A tryptophan stands on a helix of the target, an SCP domain-containing protein from Deinococcus, beside a phenylalanine, a valine and a proline. This mostly nonpolar patch faces a 69-residue helical minibinder.

Target sequence: MLKRFFWHGFRHVLGLLAVVASASAVAQTSAESQLLARLNAARAQGVTCPGSGRRPAAGALAFSNTHAQAARIQANYMTASGRISHTGAGGSTPRIRAASSGVNAVSVTEIIFMGTGLNPEAAIRWWLNSPVHCFWMNEARYTHAGASIVQGSRGTSYVVVLSSQPR

Starting binder: MDYDPDEPVSEADLEALLEELPDPYAEYLRRVRLTRADFKQFALSYLRQYGRSPRVIKEFERAGGIKLF

A model of the two together, with the target as the first chain:
């Protein structure tokens, strides 16, 4: 009779530790940091959303590099193609992009905007006046977010990925 | 005005539209019961962002029982 121990798992864990030690965080631009700060200000105050009424104050979204990477994939696609859509490269969805970037959450959502020039306040104003975007940006179950802003000849894309990733 | 702005949008009339909308828009409309007035505001906001295709305008007007323009 053999007692079963998971010694094979230890070898896999040791290999992963060596790789993680060299990873660097993705730097946020000043505009991307401003976008997240404005989102958190709106969440802290609570807002009245068109179509949904008063949304109570919600907790601050913690910045996450995995969420920023997912946002960057879609922002690059939208700026390169000139298309504003939740469908991305290869037909990808927001949930697929988030999972491929390492987001581990029950709920994931994405809010998007395209405009001219670099104007994070325009994106925030648009989302607050949009029923669906206002509803999701103030959803209390989300705990983490990351943003990307990509400028190009077809416009400037703004993408935020939000999730219920455990703290 | 030929419709009651406070009347809820019919779930049956929304069904075809919801299959064509990307999430999170479809999920939003399932979570929030809209009056015809609120649905009109949603539709106008969507069209401002994504463009005013005549086909999409007709789909929203049919689904909501409303006039946009």
């Amino acid at each position: 009779m053999l007692k079963r121990f998971f010694w094979h798992g230890f070898r896999h864990v040791l290999g992963l530790l060596a790789v993680v030690a060299s990873a660097s965080a993705v730097a946020q631009t000043s505009a991307e940091s401003q976008l997240l700060a404005r989102l958190n200000a709106a969440r802290a105050q609570g807002v009245t959303c068109p179509g949904s009424g008063r949304r109570p104050a919600a907790g601050a979204l913690a910045f996450s590099n995995t969420h920023a990477q997912a946002a960057r994939i879609q922002a690059n696609y939208m700026t390169a193609s000139g298309r504003i859509s939740h469908t991305g490269a290869g037909g990808s969805t927001p949930r697929i992009r988030a999972a491929s970037s390492g987001v581990n959450a029950v709920s994931v959502t994405e809010i998007i905007f395209m405009g001219t020039g670099l104007n994070p306040e325009a994106a925030i104003r648009w989302w607050l006046n949009s029923p669906v975007h206002c509803f999701w940006m103030n959803e209390a179950r989300y705990t983490h977010a990351g943003a990307s802003i990509v400028q190009g000849s077809r416009g400037t894309s703004y993408v935020v990925v939000l999730s219920s990733q455990p703290r | 005005m030929d419709y009651d702005p406070d009347e809820p949008v019919s779930e049956a009339d929304l069904e075809a539209l919801l299959e064509e909308l990307p999430d999170p828009y479809a999920e939003y409309l399932r979570r929030v019961r809209l009056t015809r007035a609120d649905f009109k505001q949603f539709a106008l906001s969507y069209l401002r962002q994504y463009g005013r295709s005549p086909r999409v305008i007709k789909e929203f007007e049919r689904a909501g029982g409303i006039k946009l323009f």

All structures and binding effects described here come from computation, and none is a laboratory measurement. Each step makes one or more replacements in the incumbent, the best design so far, and they carry forward only if the variant outranks it.

## Step 1: Val32 and Tyr50

What follows from V32N/Y50M, in a binder loop and helix 3? The variant is a poorer predicted binder and is dropped. Val32 rests on the target's Phe135, and Tyr50 on its Ile84, but the variant has no reliable pose. A polar amide may suit the phenyl ring badly, or methionine may be too flexible to stand in for tyrosine; the pair cannot be separated.

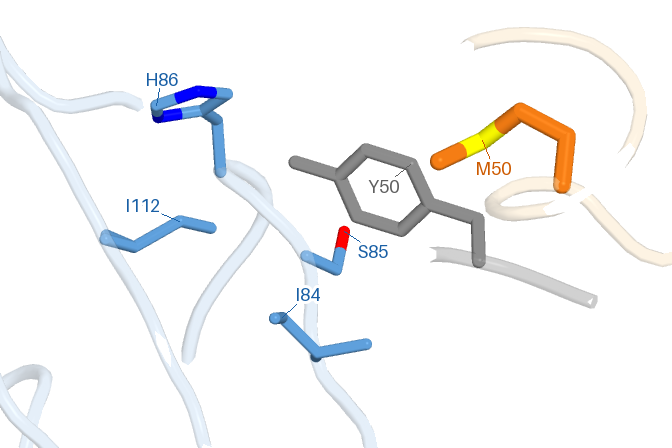
Y50M, laid onto the earlier pose near target Ile84 and His86, with the old side chain gray, the new one orange and target residues blue. Only one of the repeated predictions is pictured each time, with dashes for its possible hydrogen bonds; a bond that most other predictions lack is treated as absent in the text.

## Step 2: Tyr28 and Arg33

How does the binder fare with Y28F/R33K, in helix 2 and the following loop? It is a better predicted binder and becomes the incumbent. Phe28 keeps tyrosine's packing on the target's Pro131, Val132 and Phe135, though not on Trp136. Lys33 grazes target Gly51, where arginine had no steady partner.

Elsewhere, binder Val32 gains target Ser52, and binder Gln41 reaches target Pro131 and the Asn129 backbone, while binder Tyr25 loses target His86 and His133. Removing a hydroxyl from a nonpolar patch plausibly helps, but neither replacement is tested alone.

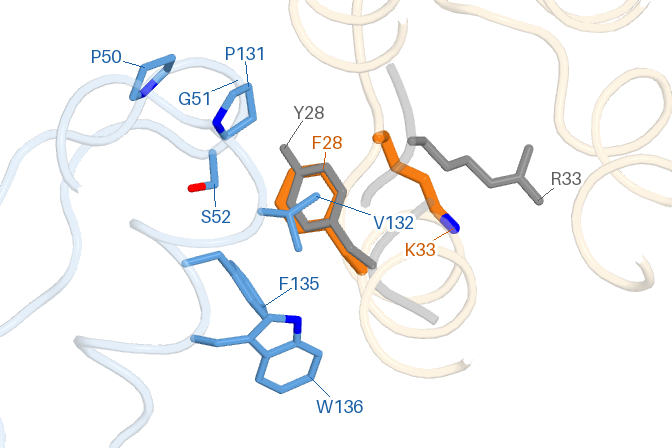
Y28F/R33K with target Gly51, Pro131, Val132, Phe135 and Trp136.

## Step 3: Pro24 and Lys33

What do the glutamates of P24E/K33E bring? They make a far poorer predicted binder, whose placement is uncertain. In the incumbent, the backbone of Pro24, in helix 2, hydrogen-bonds to the target's Trp136, and Lys33 brushes its Gly51. Proline's rigidity may hold that backbone in position, although the charge reversal at binder position 33 could also be responsible.

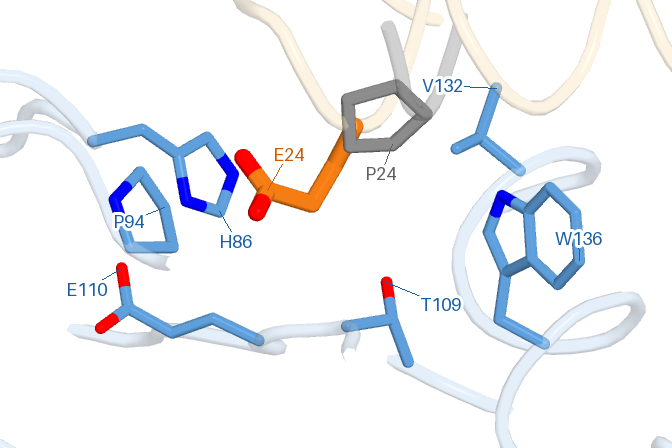
P24E with target His86, Pro94, Glu110 and Trp136.

## Step 4: Tyr25

Can leucine serve in helix 2, as Y25L? The result is a poorer predicted binder. Tyr25 lies against the target's Val132, whereas the leucine variant finds no dependable pose. Leucine is hydrophobic too, so the ring's reach or flat shape probably matters.

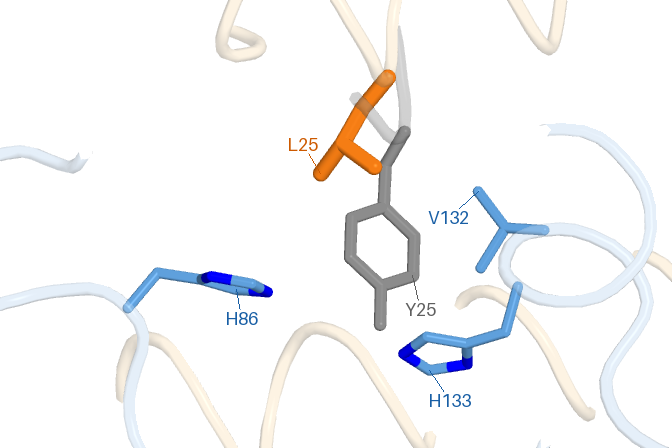
Y25L with target His86, Val132 and His133.

## Step 5: Arg31 and Gln49

What happens with R31Y/Q49H, in helices 2 and 3? This design is a much poorer predicted binder and cannot be placed with confidence. Arg31 leans on the target's Phe135 and forms a salt bridge with its Glu139, despite the like charge of target Arg141 nearby. Binder Gln49 packs against target Ile84. Tyrosine cannot make the salt bridge and histidine is less flexible than glutamine, so either could cause the decline.

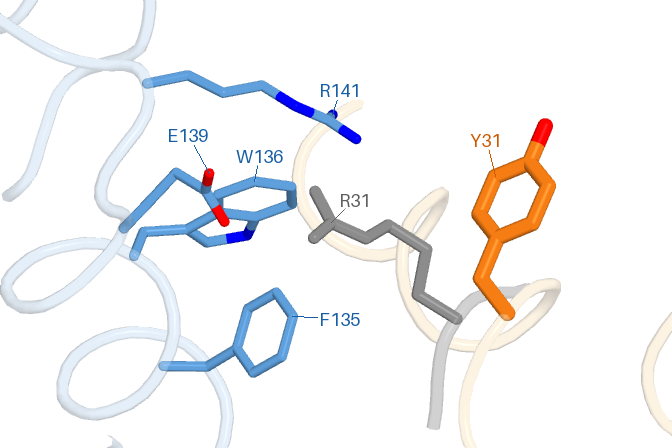
R31Y, laid onto the earlier pose near target Phe135, Trp136, Glu139 and Arg141.

## Step 6: Gln41

What does trimming a side chain in helix 3 with Q41A do? It yields a far better predicted binder, the new incumbent. Gln41 packs on the target's Pro50 and Pro131 and hydrogen-bonds to its Asn129 backbone; alanine merely skims Pro131.

The gains appear elsewhere: binder Ser45 settles on target Pro131, and binder Pro22 and Tyr25 meet target His86, although binder Leu34 leaves target Gly51. The smaller residue probably lets the binder seat more snugly, and alanine also favors a helix. A side chain can make a hydrogen bond and still be in the way.

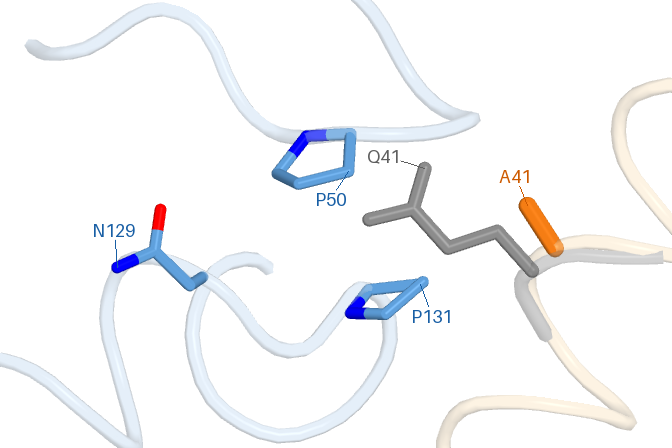
Q41A with target Pro50, Asn129 and Pro131.

## Step 7: Arg48

How does R48N, further along helix 3, compare? It is a far poorer predicted binder. Arg48 lies against the target's Trp126, while asparagine has no lasting contact. Binder Ser45 also leaves target Pro131, and binder Gln49 loses a hydrogen bond to Trp126, though binder Leu34 regains target Gly51. Arginine's long, flat-ended cation suits an indole ring and may steady its neighbors.

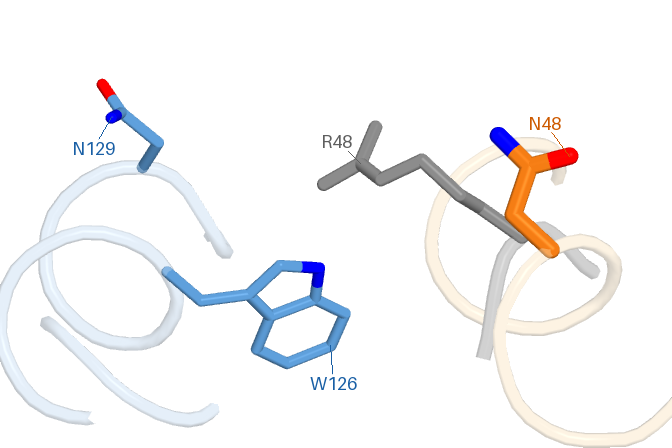
R48N with target Trp126 and Asn129.

## Step 8: Glu11 and Tyr25

What comes of E11R/Y25D, in helices 1 and 2? A much poorer predicted binder results, with no trustworthy pose. Glu11 has no steady target partner, but Tyr25 now packs on both His86 and Val132 of the target. Exchanging that ring for a short acid is the likelier cause, in keeping with step 4, though E11R may contribute.

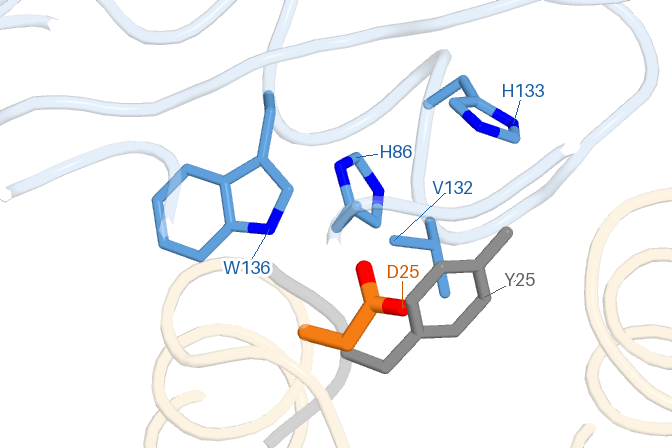
Y25D with target His86, Val132, His133 and Trp136.

## Step 9: Phe28 and Asp38

Where does F28M/D38S, in helices 2 and 3, leave the design? It becomes a far poorer predicted binder, and its pose is unresolved. In this incumbent, Phe28 spans the target's Pro131, Val132, Phe135 and Trp136, while Asp38 sits against its Gly51. Methionine may lack the broad, rigid face this patch favors, but the serine's share is unknown.

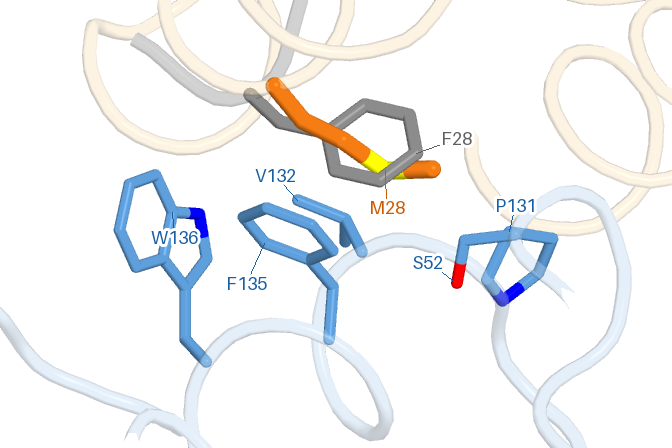
F28M with target Pro131, Val132, Phe135 and Trp136.

## Step 10: Ala41 and Tyr50

How does helix 3 take the charges of A41R/Y50E? The variant is a far poorer predicted binder, without a settled pose. Ala41 only just reaches the target's Pro131, and Tyr50 covers its Ile84. Arginine would restore bulk where trimming helped, and glutamate would put charge beside a hydrocarbon side chain. Either or both may hurt.

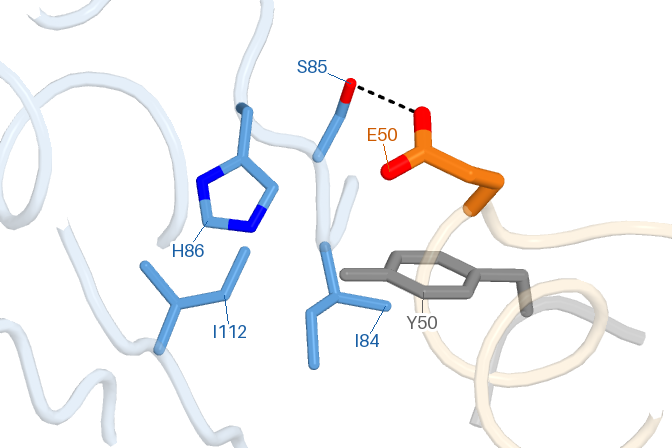
Y50E with target Ile84, Ser85, His86 and Ile112.

## Step 11: Asp38

Does the extra methylene of D38E matter in helix 3? It does, giving a poorer predicted binder. Both acids pack against the target's Gly51 and carry the same charge, so the contacts leave the difference unexplained.

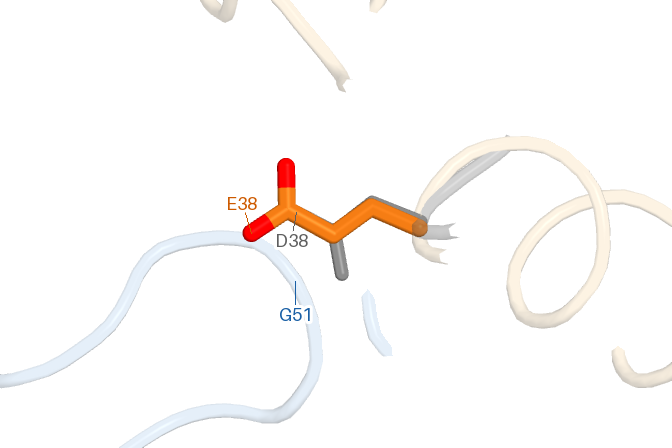
D38E with target Gly51.

## Step 12: Glu27

What is the effect of E27M in helix 2? The design is a much poorer predicted binder. Glu27 packs on the target's Trp136, yet with methionine, ordinarily a good partner for an aromatic ring, no convincing pose emerges. The carboxylate may contribute something that packing alone does not reveal.

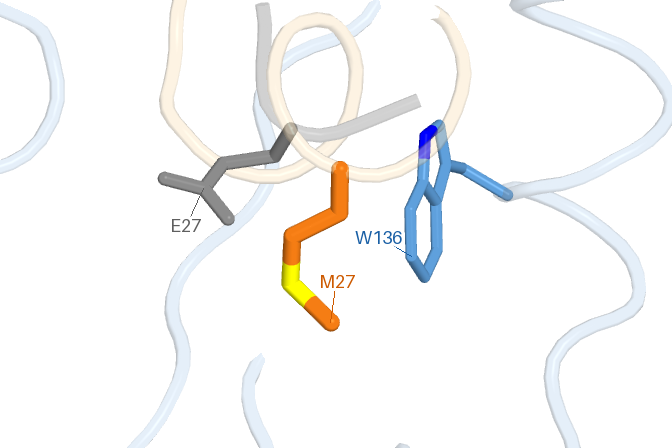
E27M with target Trp136.

## Step 13: Pro22 and Tyr50

What about P22K/Y50F, in a loop and helix 3? Together they give a far poorer predicted binder with an indeterminate pose. Pro22 rests on the target's His86, and Tyr50 on its Ile84. Phenylalanine preserves the ring, which casts suspicion on losing the rigid proline, but a role for the tyrosine hydroxyl remains possible.

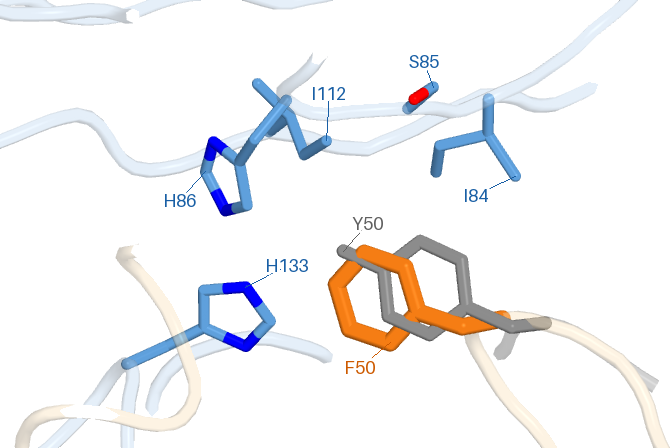
Y50F, laid onto the earlier pose near target Ile84, His86 and His133.

## Step 14: Glu27

How does the shorter replacement E27A perform? It makes a poorer predicted binder, though the decline is smaller than with methionine. Alanine still touches the target's Trp136, as glutamate does, but binder Tyr25 loses target His86. Both uncharged replacements fall short, suggesting that glutamate's charge or polarity is useful here.

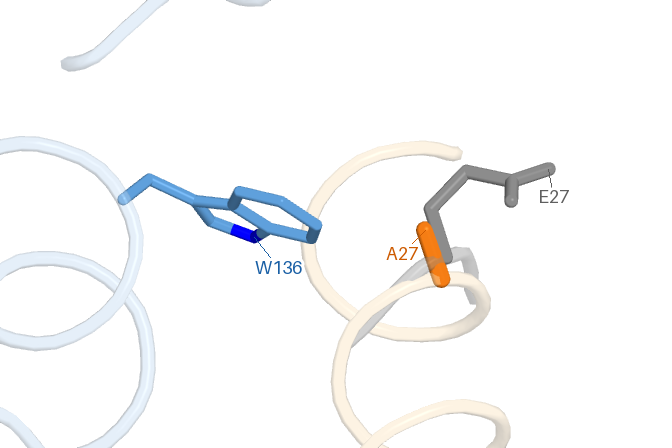
E27A with target Trp136.

## Step 15: Ala41

What does a small acid do at binder position 41, as A41D? The outcome is a far poorer predicted binder. Alanine's light touch on the target's Pro131 disappears, and aspartate finds no stable partner. Binder Ser45 leaves Pro131 too, and binder Gln49 loses its hydrogen bond to the target's Ile112 backbone, while binder Leu34 returns to target Gly51. Even this modest charged group seems to disturb the seating of helix 3.

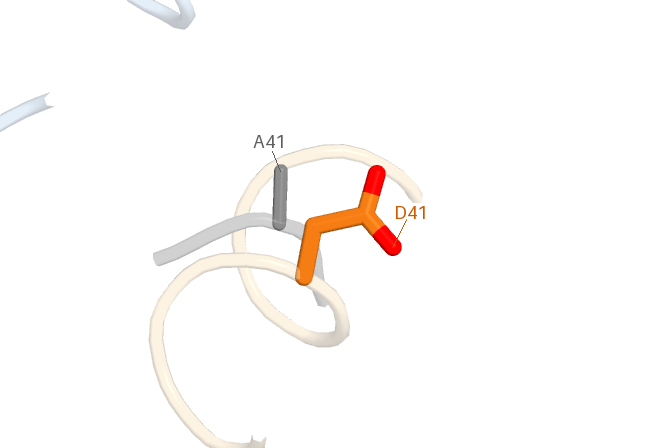
A41D, with no target residue near enough to be drawn.

## Step 16: Arg48

How does a ring fare in helix 3, with R48H? The variant is a much poorer predicted binder, although histidine packs on the target's Trp126 as arginine does. Binder Ser45 loses target Pro131, binder Gln49 its hydrogen bond to Trp126, and binder Arg31 its salt bridge to target Glu139. New packing of Arg31 on target Trp136 and binder Leu34 on target Gly51 apparently cannot compensate.

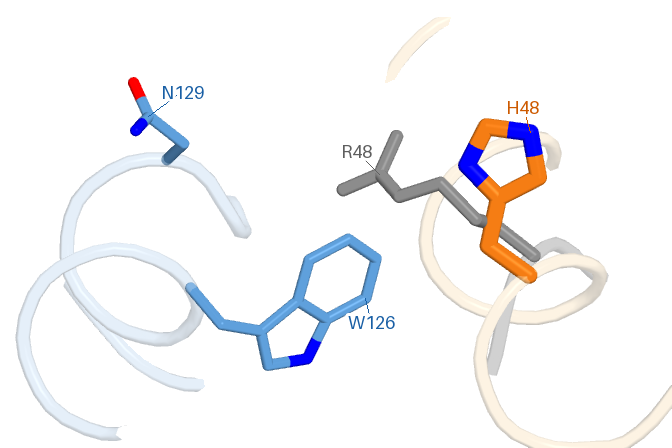
R48H with target Trp126 and Asn129.

## Step 17: Arg48

What if R48D reverses the charge? This gives a poorer predicted binder, but by less than asparagine or histidine. Aspartate trades arginine's packing on the target's Trp126 for a hydrogen bond to it, and binder Gln49 again loses its own bond there. Binder Ser45 stays on target Pro131, which may explain the milder decline. Since an acid outranks both neutral replacements, positive charge alone cannot account for the pattern.

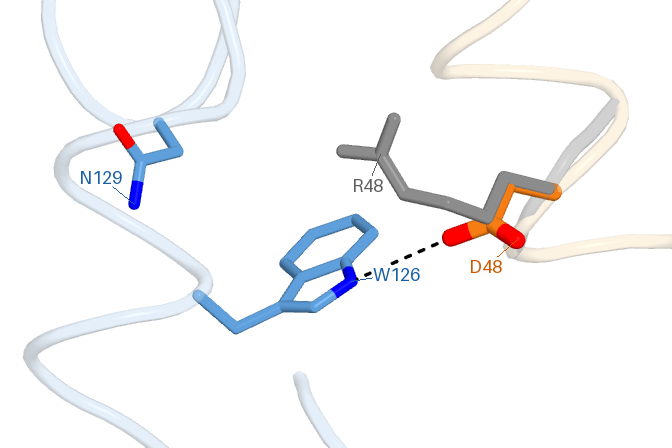
R48D with target Trp126 and Asn129.

## Step 18: Arg31

What does R31S do in helix 2? It produces a far poorer predicted binder. Serine still touches the target's Phe135, but the salt bridge to its Glu139 is gone, and binder Gln49 loses its hydrogen bond to target Trp126. Relief from the like charge of target Arg141 seems to be worth less than the bridge, a reading consistent with step 5.

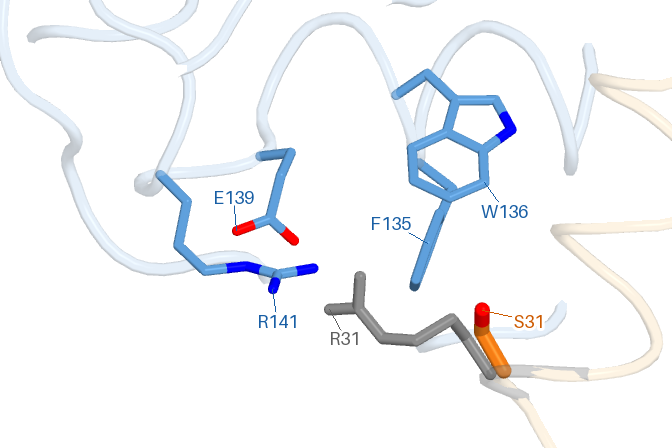
R31S with target Phe135, Trp136, Glu139 and Arg141.

## What the predictions favor

The best design is the incumbent from step 6, carrying Y28F/R33K/Q41A. It is a far better predicted binder than the start, with a confidently modelled interface.

Final binder: MDYDPDEPVSEADLEALLEELPDPYAEFLRRVKLTRADFKAFALSYLRQYGRSPRVIKEFERAGGIKLF

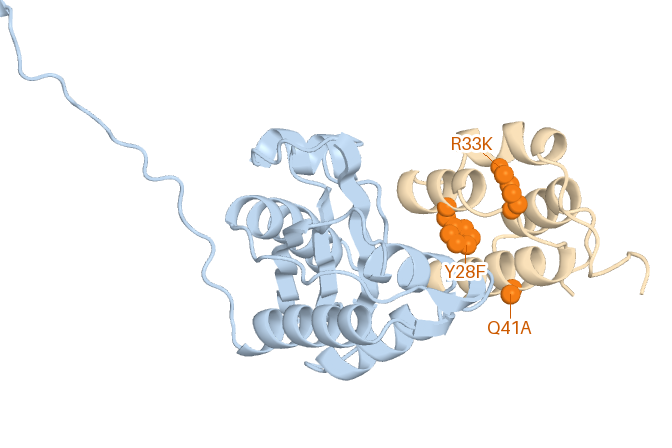
The final complex, with the target pale blue, the binder pale orange and side chains that differ from the start as orange spheres.

The predictions favor aromatic cover for the target's nonpolar patch. Binder Phe28 spans target Pro131, Val132, Phe135 and Trp136, while binder Tyr25 and Phe42 also meet Val132. Around this center, they favor arginine at binder position 31 to reach target Glu139, glutamate at binder position 27 beside target Trp136, and aspartate over glutamate at binder position 38 against target Gly51.

On helix 3, binder position 41 does best small and nonpolar, apparently letting binder Ser45 reach target Pro131. Arginine is preferred at binder position 48, against target Trp126, with binder Gln49 hydrogen-bonding to that ring and the target's Ile112 backbone. The binder's Pro22, Pro24, Val32, Gln49 and Tyr50 all touch the target, but their individual worth is uncertain because they change only in pairs.

The predictions argue against removing the ring at binder position 25, putting bulk or charge at 41, shortening the arginines at 31 and 48, or making position 27 nonpolar.